# Substitutions in a nanobody against a Corynebacterium protein-tyrosine-phosphatase

The target is a protein-tyrosine-phosphatase from Corynebacterium: MADTKNHNGTNHNGPKTYSINFVCTGNICRSPMAEVMARQAIKDAGLATQVDIASCGIDGWHVGEGADERTVAELREIGLDGSDHVAQQFGPPAGDTDLFIAMDTGHRSTLIARGVDENRVALMRSFDPEAEDEPSVADPYYGGVDGFTRVRKEIEASLPGLIEHIQSQLD

The starting binder is a nanobody, numbered sequentially along its chain: QVQLQESGGGLVQAGGSLRLSCAASGSISNVLFMTWYRQAPGKQREWVATMTILGREYYASSVEGRFTLSRDNAKNTVYLQMNSLKPEDTAVYYCNLRRVSGNYWGQGTQVTVSS

Folding the sequences together gives this model.
Amino acid sequence: MADTKNHNGTNHNGPKTYSINFVCTGNICRSPMAEVMARQAIKDAGLATQVDIASCGIDGWHVGEGADERTVAELREIGLDGSDHVAQQFGPPAGDTDLFIAMDTGHRSTLIARGVDENRVALMRSFDPEAEDEPSVADPYYGGVDGFTRVRKEIEASLPGLIEHIQSQLD
Amino acid sequence: QVQLQESGGGLVQAGGSLRLSCAASGSISNVLFMTWYRQAPGKQREWVATMTILGREYYASSVEGRFTLSRDNAKNTVYLQMNSLKPEDTAVYYCNLRRVSGNYWGQGTQVTVSS
Repeated sequence: MADTKNHNGTNHNGPKTYSINFVCTGNICRSPMAEVMARQAIKDAGLATQVDIASCGIDGWHVGEGADERTVAELREIGLDGSDHVAQQFGPPAGDTDLFIAMDTGHRSTLIARGVDENRVALMRSFDPEAEDEPSVADPYYGGVDGFTRVRKEIEASLPGLIEHIQSQLD
Repeated sequence: QVQLQESGGGLVQAGGSLRLSCAASGSISNVLFMTWYRQAPGKQREWVATMTILGREYYASSVEGRFTLSRDNAKNTVYLQMNSLKPEDTAVYYCNLRRVSGNYWGQGTQVTVSS
């Protein structure tokens, strides 16, 4: 048969798709913030029907909980709604995700140790051209409100590069 | 492991031109950012110009209008065309390629602009 179909079990005369999953420890602070912000950026770029977005945590002790109130407050400051988030843990079938976006180097190392191909794991701030080598988004959980604002700004600075990467994968 | 080799530096009179090349040992089609930095003696490394994966170009204000980025994906090479050179452009120029999985740096090429 000619090469008119792709290999993933759907008829690919339609547009390409791409899936991303943001990963932090508990899926209540950093990765829900990134998920909500990225969903809006993808919508603004006209890509919402082609991009599947999720988030999860390395650990399961918050599964079923909503985002941290401070994450919800930071999102509200920029007109976004994080109140529907439900924490979930990394695991199968999350291995079908095209790209995992780890919030820090520890998350990246853990995903790789659990069998995710390193070419399918990026650091959040790798998409910020001004960020240092191997940049992390530090855990704001035990700090003050300023830590959550820093997280939002670091994610925000990374979104344009992330959108360009996604577009390159869809082209 | 991607290796980078810069070339095209040298000595040039003020007002002259040089074209720097950054040749990669592997494909640059999935590189997120292709960036030139420069460092003069005793100064911090400074950002010069960046090309994104989609080909958008950004320049430091000190070089905008005089420097132009380009790339040749078939040759895995990024170029920096430097026109109207000034003595303050004297520096070692470094190429950086950022991929999803890491950053890669060249060894640098010297540009010297005499007055």

All structures here are computed, and the effect of each substitution is inferred from prediction rather than measured.

## Thr52→Ser

The binder's Thr52, in CDR2, hydrogen-bonds to and rests against Glu164 on a target helix. Does Thr52→Ser make predicted binding tighter or looser?

Neither: the mutant is predicted to bind about as well, so the starting design remains the parent sequence. Serine keeps the hydrogen bond, which suggests that threonine's methyl group is dispensable. The binder gains contacts with target Ser126, Glu130 and Ala131, while its Ile53 loses its packing against the helix.

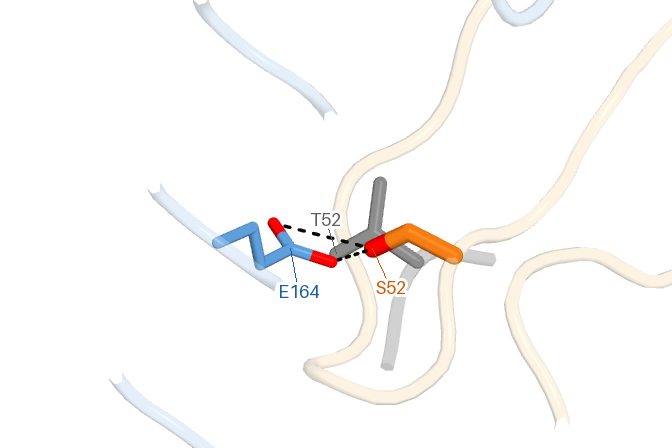
Thr52→Ser is shown beside target Glu164, with the old side chain in gray, the new one in orange and the target in blue. Dashes in these pictures mark polar contacts in a single prediction; a bond that most other predictions lack is treated as absent in the text.

## Ile53→Asn

Ile53 in CDR2 lies against target Glu164 and Ser168. If Ile53→Asn is introduced, is binding predicted to drop?

Yes, it is predicted to drop, and isoleucine stays. Asn53 finds no lasting contact, and the binder's Leu54 leaves target Gln167. New framework contacts with the target loop at Pro129 to Ala131 apparently do not compensate. A nonpolar side chain may suit this position better.

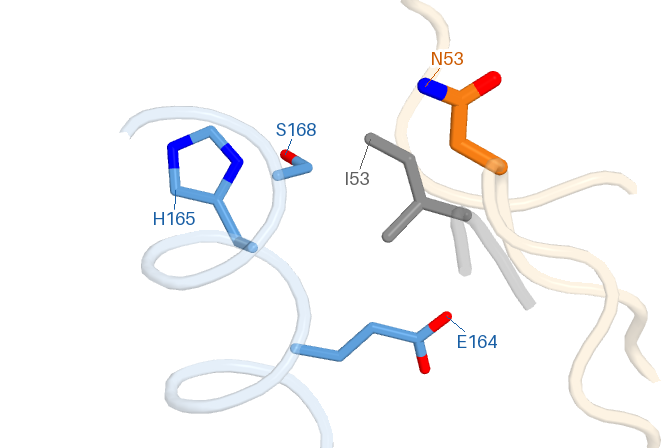
Ile53→Asn is shown with target Glu164, His165 and Ser168.

## Leu32→Ile and Thr52→Ser

Leu32 in CDR1 touches target Phe127 and His165, and the binder's Thr52 hydrogen-bonds to target Glu164. Would a mutant with Leu32→Ile and Thr52→Ser be preferred over the parent sequence?

Yes, it is predicted to bind far better, and both substitutions are carried forward. Ile32 keeps only the Phe127 contact, and Ser52 retains its hydrogen bond. In the binder's framework, Tyr37 and Trp47 bond to the backbone of target Ala131 and Pro129, and Arg45 forms a salt bridge with target Asp133.

Because Thr52→Ser alone changes little, the gain probably comes from Leu32→Ile or from the pairing. Isoleucine branches closer to the backbone, which may let the nanobody settle more fully against the target loop.

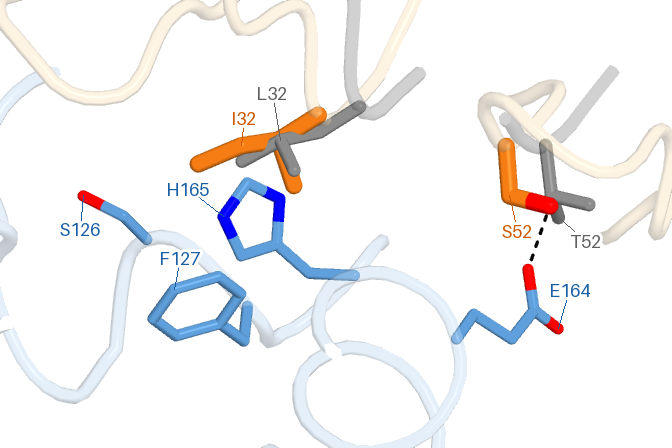
Leu32→Ile and Thr52→Ser are shown with target Ser126, Phe127, Glu164 and His165.

## Ile53→Gln

The binder's Ile53 now only grazes target Ser168. Is it true that Ile53→Gln changes predicted binding very little?

No, predicted binding deteriorates, and the substitution is dropped. Gln53 hydrogen-bonds to Ser168, and the backbone of binder residues 53 and 54 bonds to target Glu164. However, the binder's Tyr58 loses its bond to Glu164, and its Leu54 leaves target Gln167. The new bonds may not repay the cost of shedding water and disturbing existing contacts.

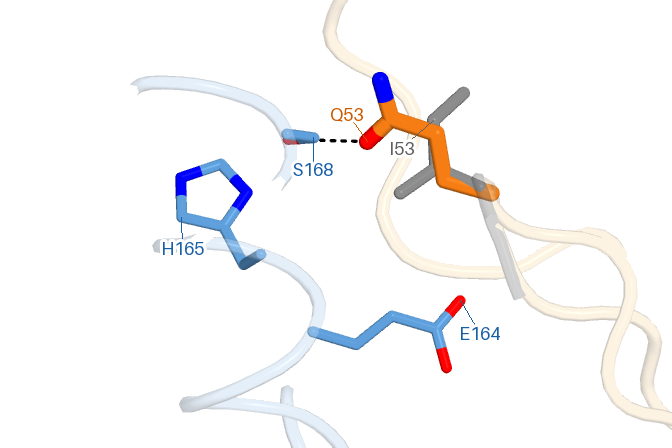
Ile53→Gln is shown with target Glu164, His165 and Ser168.

## Arg98→Gly

Arg98 in CDR3 rests on target Ser126 and hydrogen-bonds to the backbone of target Ser126, Asp128 and Ala131. Is the Arg98→Gly mutant expected to bind more tightly or more loosely?

More loosely, by the prediction, so arginine is kept. Glycine makes no persistent contact, and the binder's Arg45 loses its salt bridge to target Asp133, although its Asn103 gains a hydrogen bond there. Arginine probably anchors this stretch of the target by donating hydrogen bonds to backbone carbonyls.

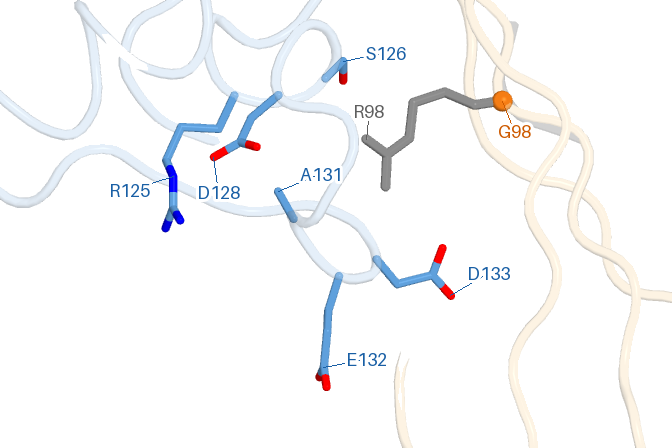
Arg98→Gly is shown with target residues including Ser126, Asp128, Ala131 and Asp133.

## Ser52→Lys

The binder's Ser52 hydrogen-bonds to target Glu164. Supposing Ser52→Lys is made, does predicted binding fall?

Yes, it is predicted to fall steeply, and the parent sequence stands. The mutant cannot be placed reliably on the target, so its contacts are unknown. Lysine could in principle pair with glutamate, but it is probably too long for a site where serine already reaches.

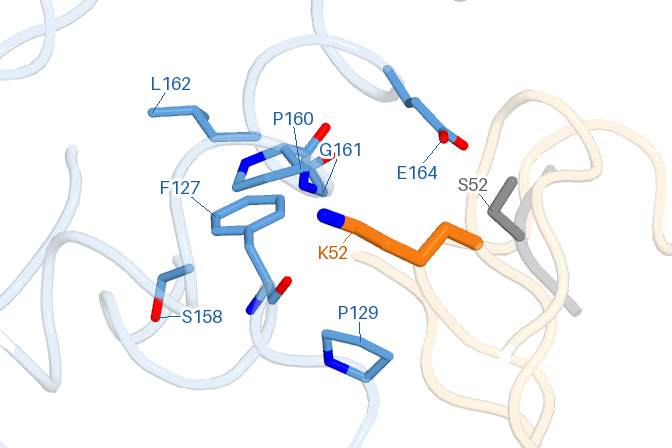
Ser52→Lys is laid onto the parent sequence's pose, near target Phe127, Pro129, Pro160, Gly161 and Glu164.

## Phe33→Tyr and Val100→Pro

Phe33 in CDR1 lies across target Phe127, Asp128 and Pro129, while Val100 in CDR3 touches target Asn119 and Ala122. Would Phe33→Tyr with Val100→Pro be favored for engaging the target?

No, the parent sequence is predicted to bind far better and is retained. Tyr33 keeps the packing and adds a hydrogen bond to the Phe127 backbone, while Pro100 touches only Ala122. The binder also loses its Arg45 salt bridge and Tyr58 hydrogen bond. Proline may distort CDR3, or the added hydroxyl may shift the binder; this mutant cannot separate the two.

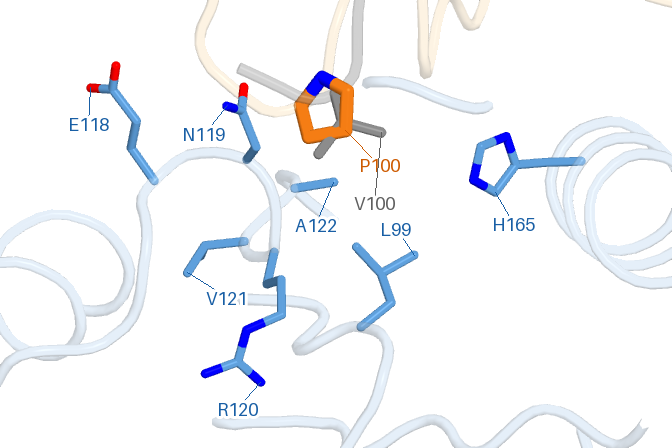
Val100→Pro is shown with target residues including Leu99, Asn119 and Ala122.

## Arg98→Phe and Ser101→Arg

In CDR3, Arg98 bonds to the target backbone at Ser126, Asp128 and Ala131, and Ser101 touches target Glu118. Is it true that Arg98→Phe with Ser101→Arg makes little difference?

No, predicted binding deteriorates sharply, and neither substitution is kept. No dependable arrangement of the complex emerges. Phenylalanine cannot supply arginine's hydrogen bonds, a plausible cause, though the longer side chain at binder position 101 may contribute.

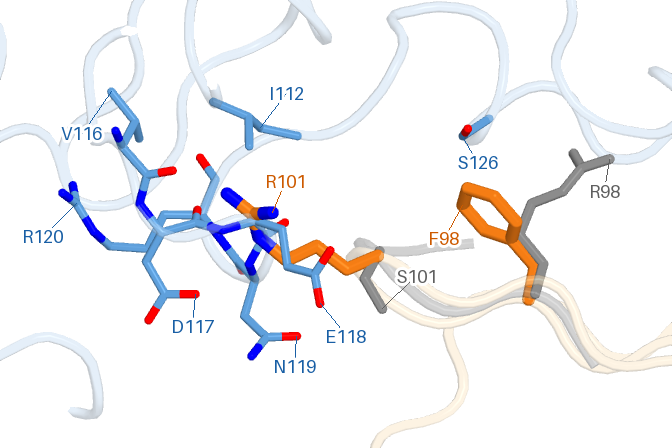
Arg98→Phe and Ser101→Arg are laid onto the parent sequence's pose, near target Glu118, Asn119, Arg120 and Ser126.

## Ser52→Asn and Leu54→Phe

In CDR2, Ser52 bonds to target Glu164, and Leu54 nestles against target Glu164, Gln167 and Ser168. Do Ser52→Asn and Leu54→Phe together tighten or loosen predicted binding?

They loosen it greatly in the prediction and are set aside. Asn52 still bonds to Glu164, but Phe54 misses Gln167. The binder's Arg56 no longer packs against Glu164, its Tyr58 loses the bond there, and its Arg45 salt bridge breaks. Extra bulk at either position may unsettle the fit against the helix.

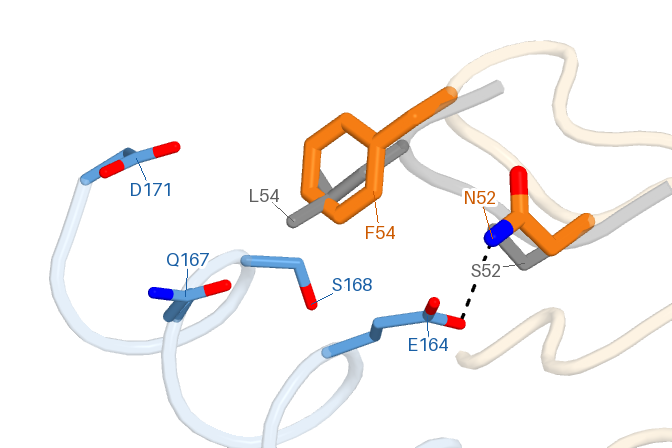
Ser52→Asn and Leu54→Phe are shown with target Glu164, Gln167, Ser168 and Asp171.

## Ser52→Arg and Asn103→His

The binder's Ser52 bonds to target Glu164, while Asn103 in CDR3 touches target Asp133 and bonds to its backbone. With Ser52→Arg and Asn103→His in place, is binding expected to drop?

Yes, a large drop is predicted, and the parent sequence is unchanged. The mutant's placement is too uncertain to assign contacts. The result resembles that of Ser52→Lys and suggests crowding at position 52, but the histidine is not tested alone.

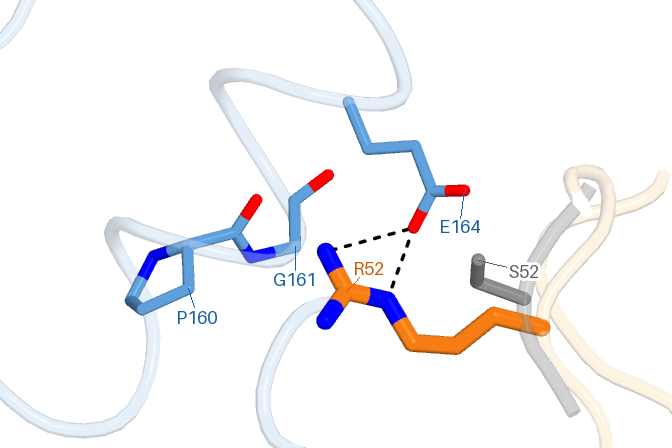
Ser52→Arg is shown with target Pro160, Gly161 and Glu164.

## Ile53→Trp

The binder's Ile53 makes only glancing contact with target Ser168. Would Ile53→Trp be preferred over the parent sequence?

No, neither is predicted to bind appreciably better, so isoleucine stays. Tryptophan also just brushes Ser168, and the binder's Tyr58 loses its bond to target Glu164. The position seems to sit at the rim, with room for bulk. Tolerance of tryptophan, but not asparagine or glutamine, suggests a preference for hydrophobic side chains.

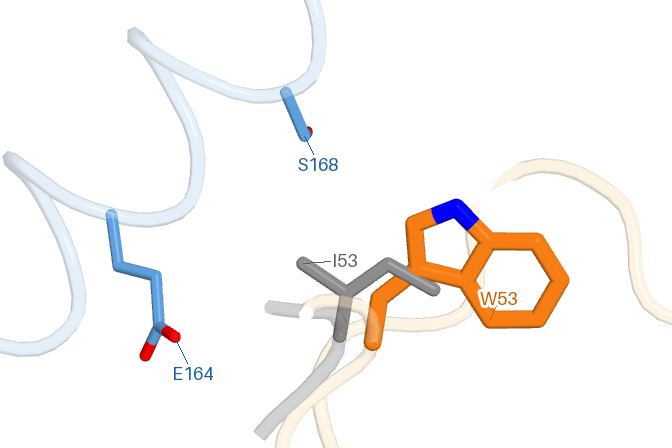
Ile53→Trp is shown with target Glu164 and Ser168.

## Arg56→Thr

Arg56 in CDR2 lies against target Glu164 and forms a salt bridge with it. Is it true that Arg56→Thr leaves predicted binding nearly unchanged?

No, predicted binding improves, and this mutant becomes the parent sequence. Thr56 hydrogen-bonds to Glu164 in place of the salt bridge. A short hydroxyl side chain may serve the same carboxylate with less crowding and less loss of flexibility than arginine.

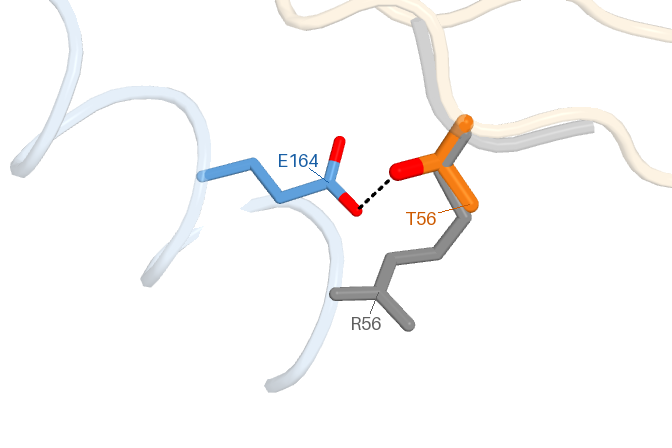
Arg56→Thr is shown with target Glu164.

## Met34→Arg and Ser101→Ala

Met34 in CDR1 has no lasting target contact, while the binder's Ser101 touches target Glu118 and bonds through its backbone to target Arg108. Is a mutant with Met34→Arg and Ser101→Ala expected to bind more tightly or more loosely?

It is predicted to bind more tightly, and both substitutions are carried forward. Ala101 gives up the Arg108 bond and sits against target Glu118 and Asn119, while Arg34 makes no regular contact. Alanine may fit this target loop more snugly, or arginine may act indirectly through the binder's own structure; neither can be credited alone.

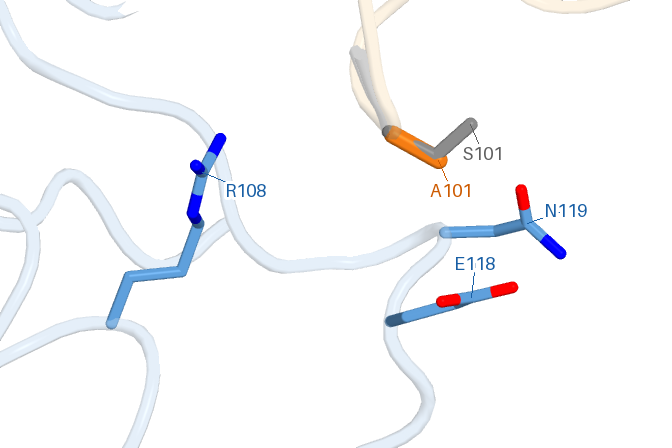
Ser101→Ala is shown with target Arg108, Glu118 and Asn119.

## Arg98→Tyr

The binder's Arg98 now bonds to the backbone of target Asp133 as well as Ser126, Asp128 and Ala131. If Arg98→Tyr is introduced, does predicted binding decline?

Yes, it is predicted to decline severely, and arginine remains. Tyr98 keeps the packing against Ser126 but none of the backbone bonds, and the binder's Arg45 loses its salt bridge, now with target Glu132. As with glycine, the missing bonds probably matter, and a rigid ring may also be awkward to accommodate.

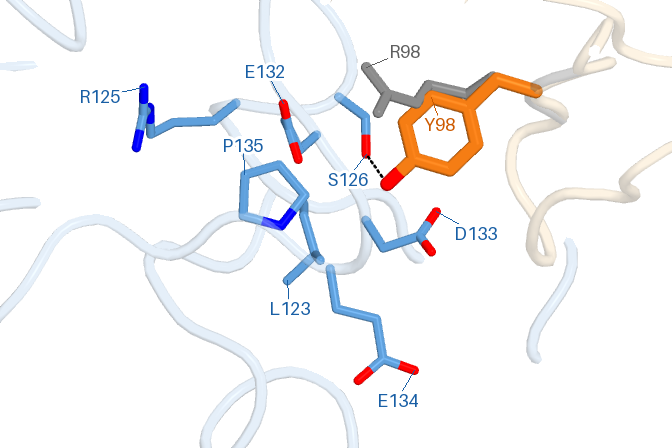
Arg98→Tyr is shown with target residues including Arg125, Ser126, Glu132 and Asp133.

## Thr50→Ile and Ser52→Ile

In CDR2, Thr50 touches target Pro129 and bonds to its backbone, and Ser52 bonds to target Glu164. Would Thr50→Ile with Ser52→Ile be the preferred partner for the target?

No, the parent sequence is predicted to bind far better and is kept. The modelled mutant has no well-defined position on the target. Each substitution replaces a hydrogen-bonding hydroxyl with nonpolar bulk, which may leave polar target atoms without partners; either could be responsible.

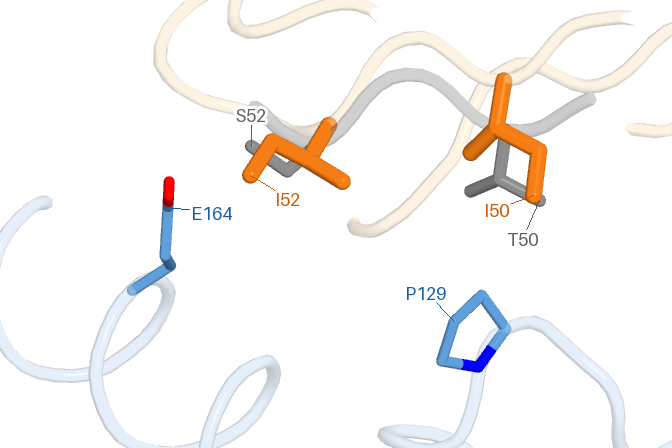
Thr50→Ile and Ser52→Ile are shown with target Pro129 and Glu164.

## Leu54→Arg and Ala101→Leu

The binder's Leu54 touches target Glu164, Gln167 and Ser168, and its Ala101 touches target Glu118 and Asn119. Is it true that Leu54→Arg with Ala101→Leu has little effect?

No, predicted binding weakens, and the pair is dropped. Arg54 gains a salt bridge to target Asp171 but leaves Ser168. Leu101 keeps alanine's partners, while the binder's Val100 loses target Asn119. A salt bridge at the target's chain end may be worth less than the lost packing, though the two substitutions cannot be disentangled.

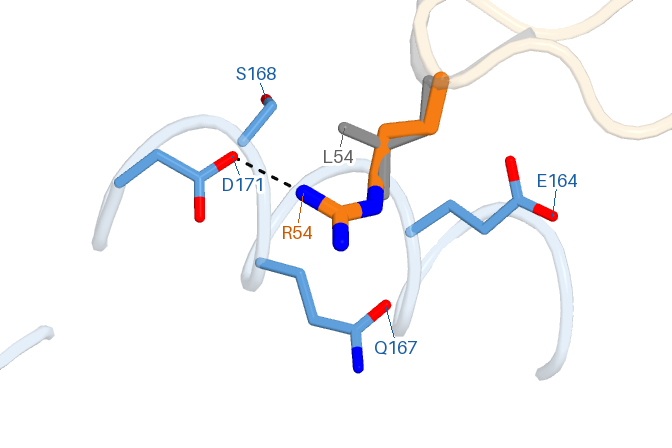
Leu54→Arg is shown with target Glu164, Gln167, Ser168 and Asp171.

## Ile28→Leu

Ile28 in CDR1 makes no sustained contact with the target. Does Ile28→Leu make predicted binding tighter or looser?

Neither: predicted binding stays about level, and the parent sequence is retained. Leu28 also stays clear of the target, which probably explains why this conservative exchange matters so little.

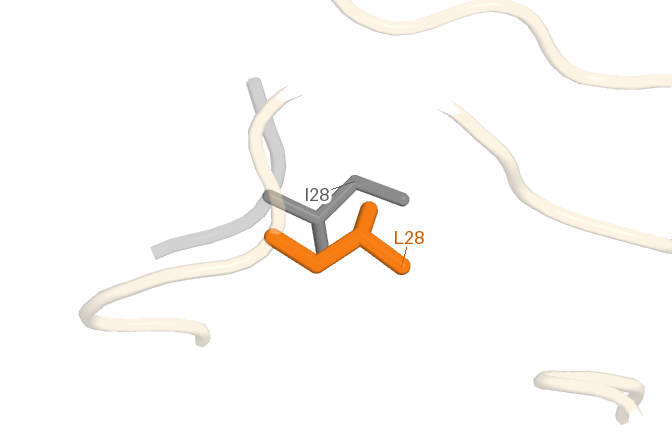
Ile28→Leu is shown, with no target residue close enough to be drawn.

## The design with Leu32→Ile, Met34→Arg, Thr52→Ser, Arg56→Thr and Ser101→Ala

The best design overall has a confidently modelled interface and is predicted to bind far better than the starting nanobody.

Its sequence is: QVQLQESGGGLVQAGGSLRLSCAASGSISNVIFRTWYRQAPGKQREWVATMSILGTEYYASSVEGRFTLSRDNAKNTVYLQMNSLKPEDTAVYYCNLRRVAGNYWGQGTQVTVSS

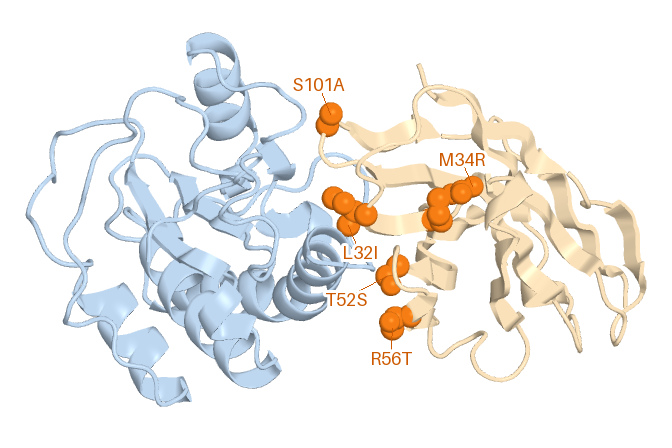
The whole final complex is shown with the target in pale blue, the binder in pale orange and the side chains that differ from the start as orange spheres.

## What does this target want from a binder?

Along target Ser126 to Asp133, the predictions favor hydrogen bonds to the backbone combined with close packing. The binder's Arg98 is central, supported by Thr50, Asn103 and the framework residues Tyr37 and Trp47. Its Arg45 and Trp105 engage the acidic target residues Glu132 and Asp133. Hydrophobic Ile32 and Phe33 in CDR1 cover target Phe127, with Phe33 extending to target Pro129.

At the target helix, the predictions favor small hydroxyl side chains around Glu164: serine or threonine at binder position 52 and threonine at 56, joined by Tyr58. Leucine suits binder position 54, and a hydrophobic residue suits 53. Near target Glu118, Asn119 and Ala122, the favored design uses compact Val100 and Ala101, although both positions are tested only in paired substitutions.

The predictions argue against replacing the binder's Arg98, putting long side chains at position 52 or placing amides at 53. Less certainly, they disfavor losing the hydroxyl at 50, proline at 100 and extra bulk at 54 or 101. Opposite charge alone is a poor guide: around target Glu164, short hydrogen-bond donors are predicted to serve better than lysine or arginine.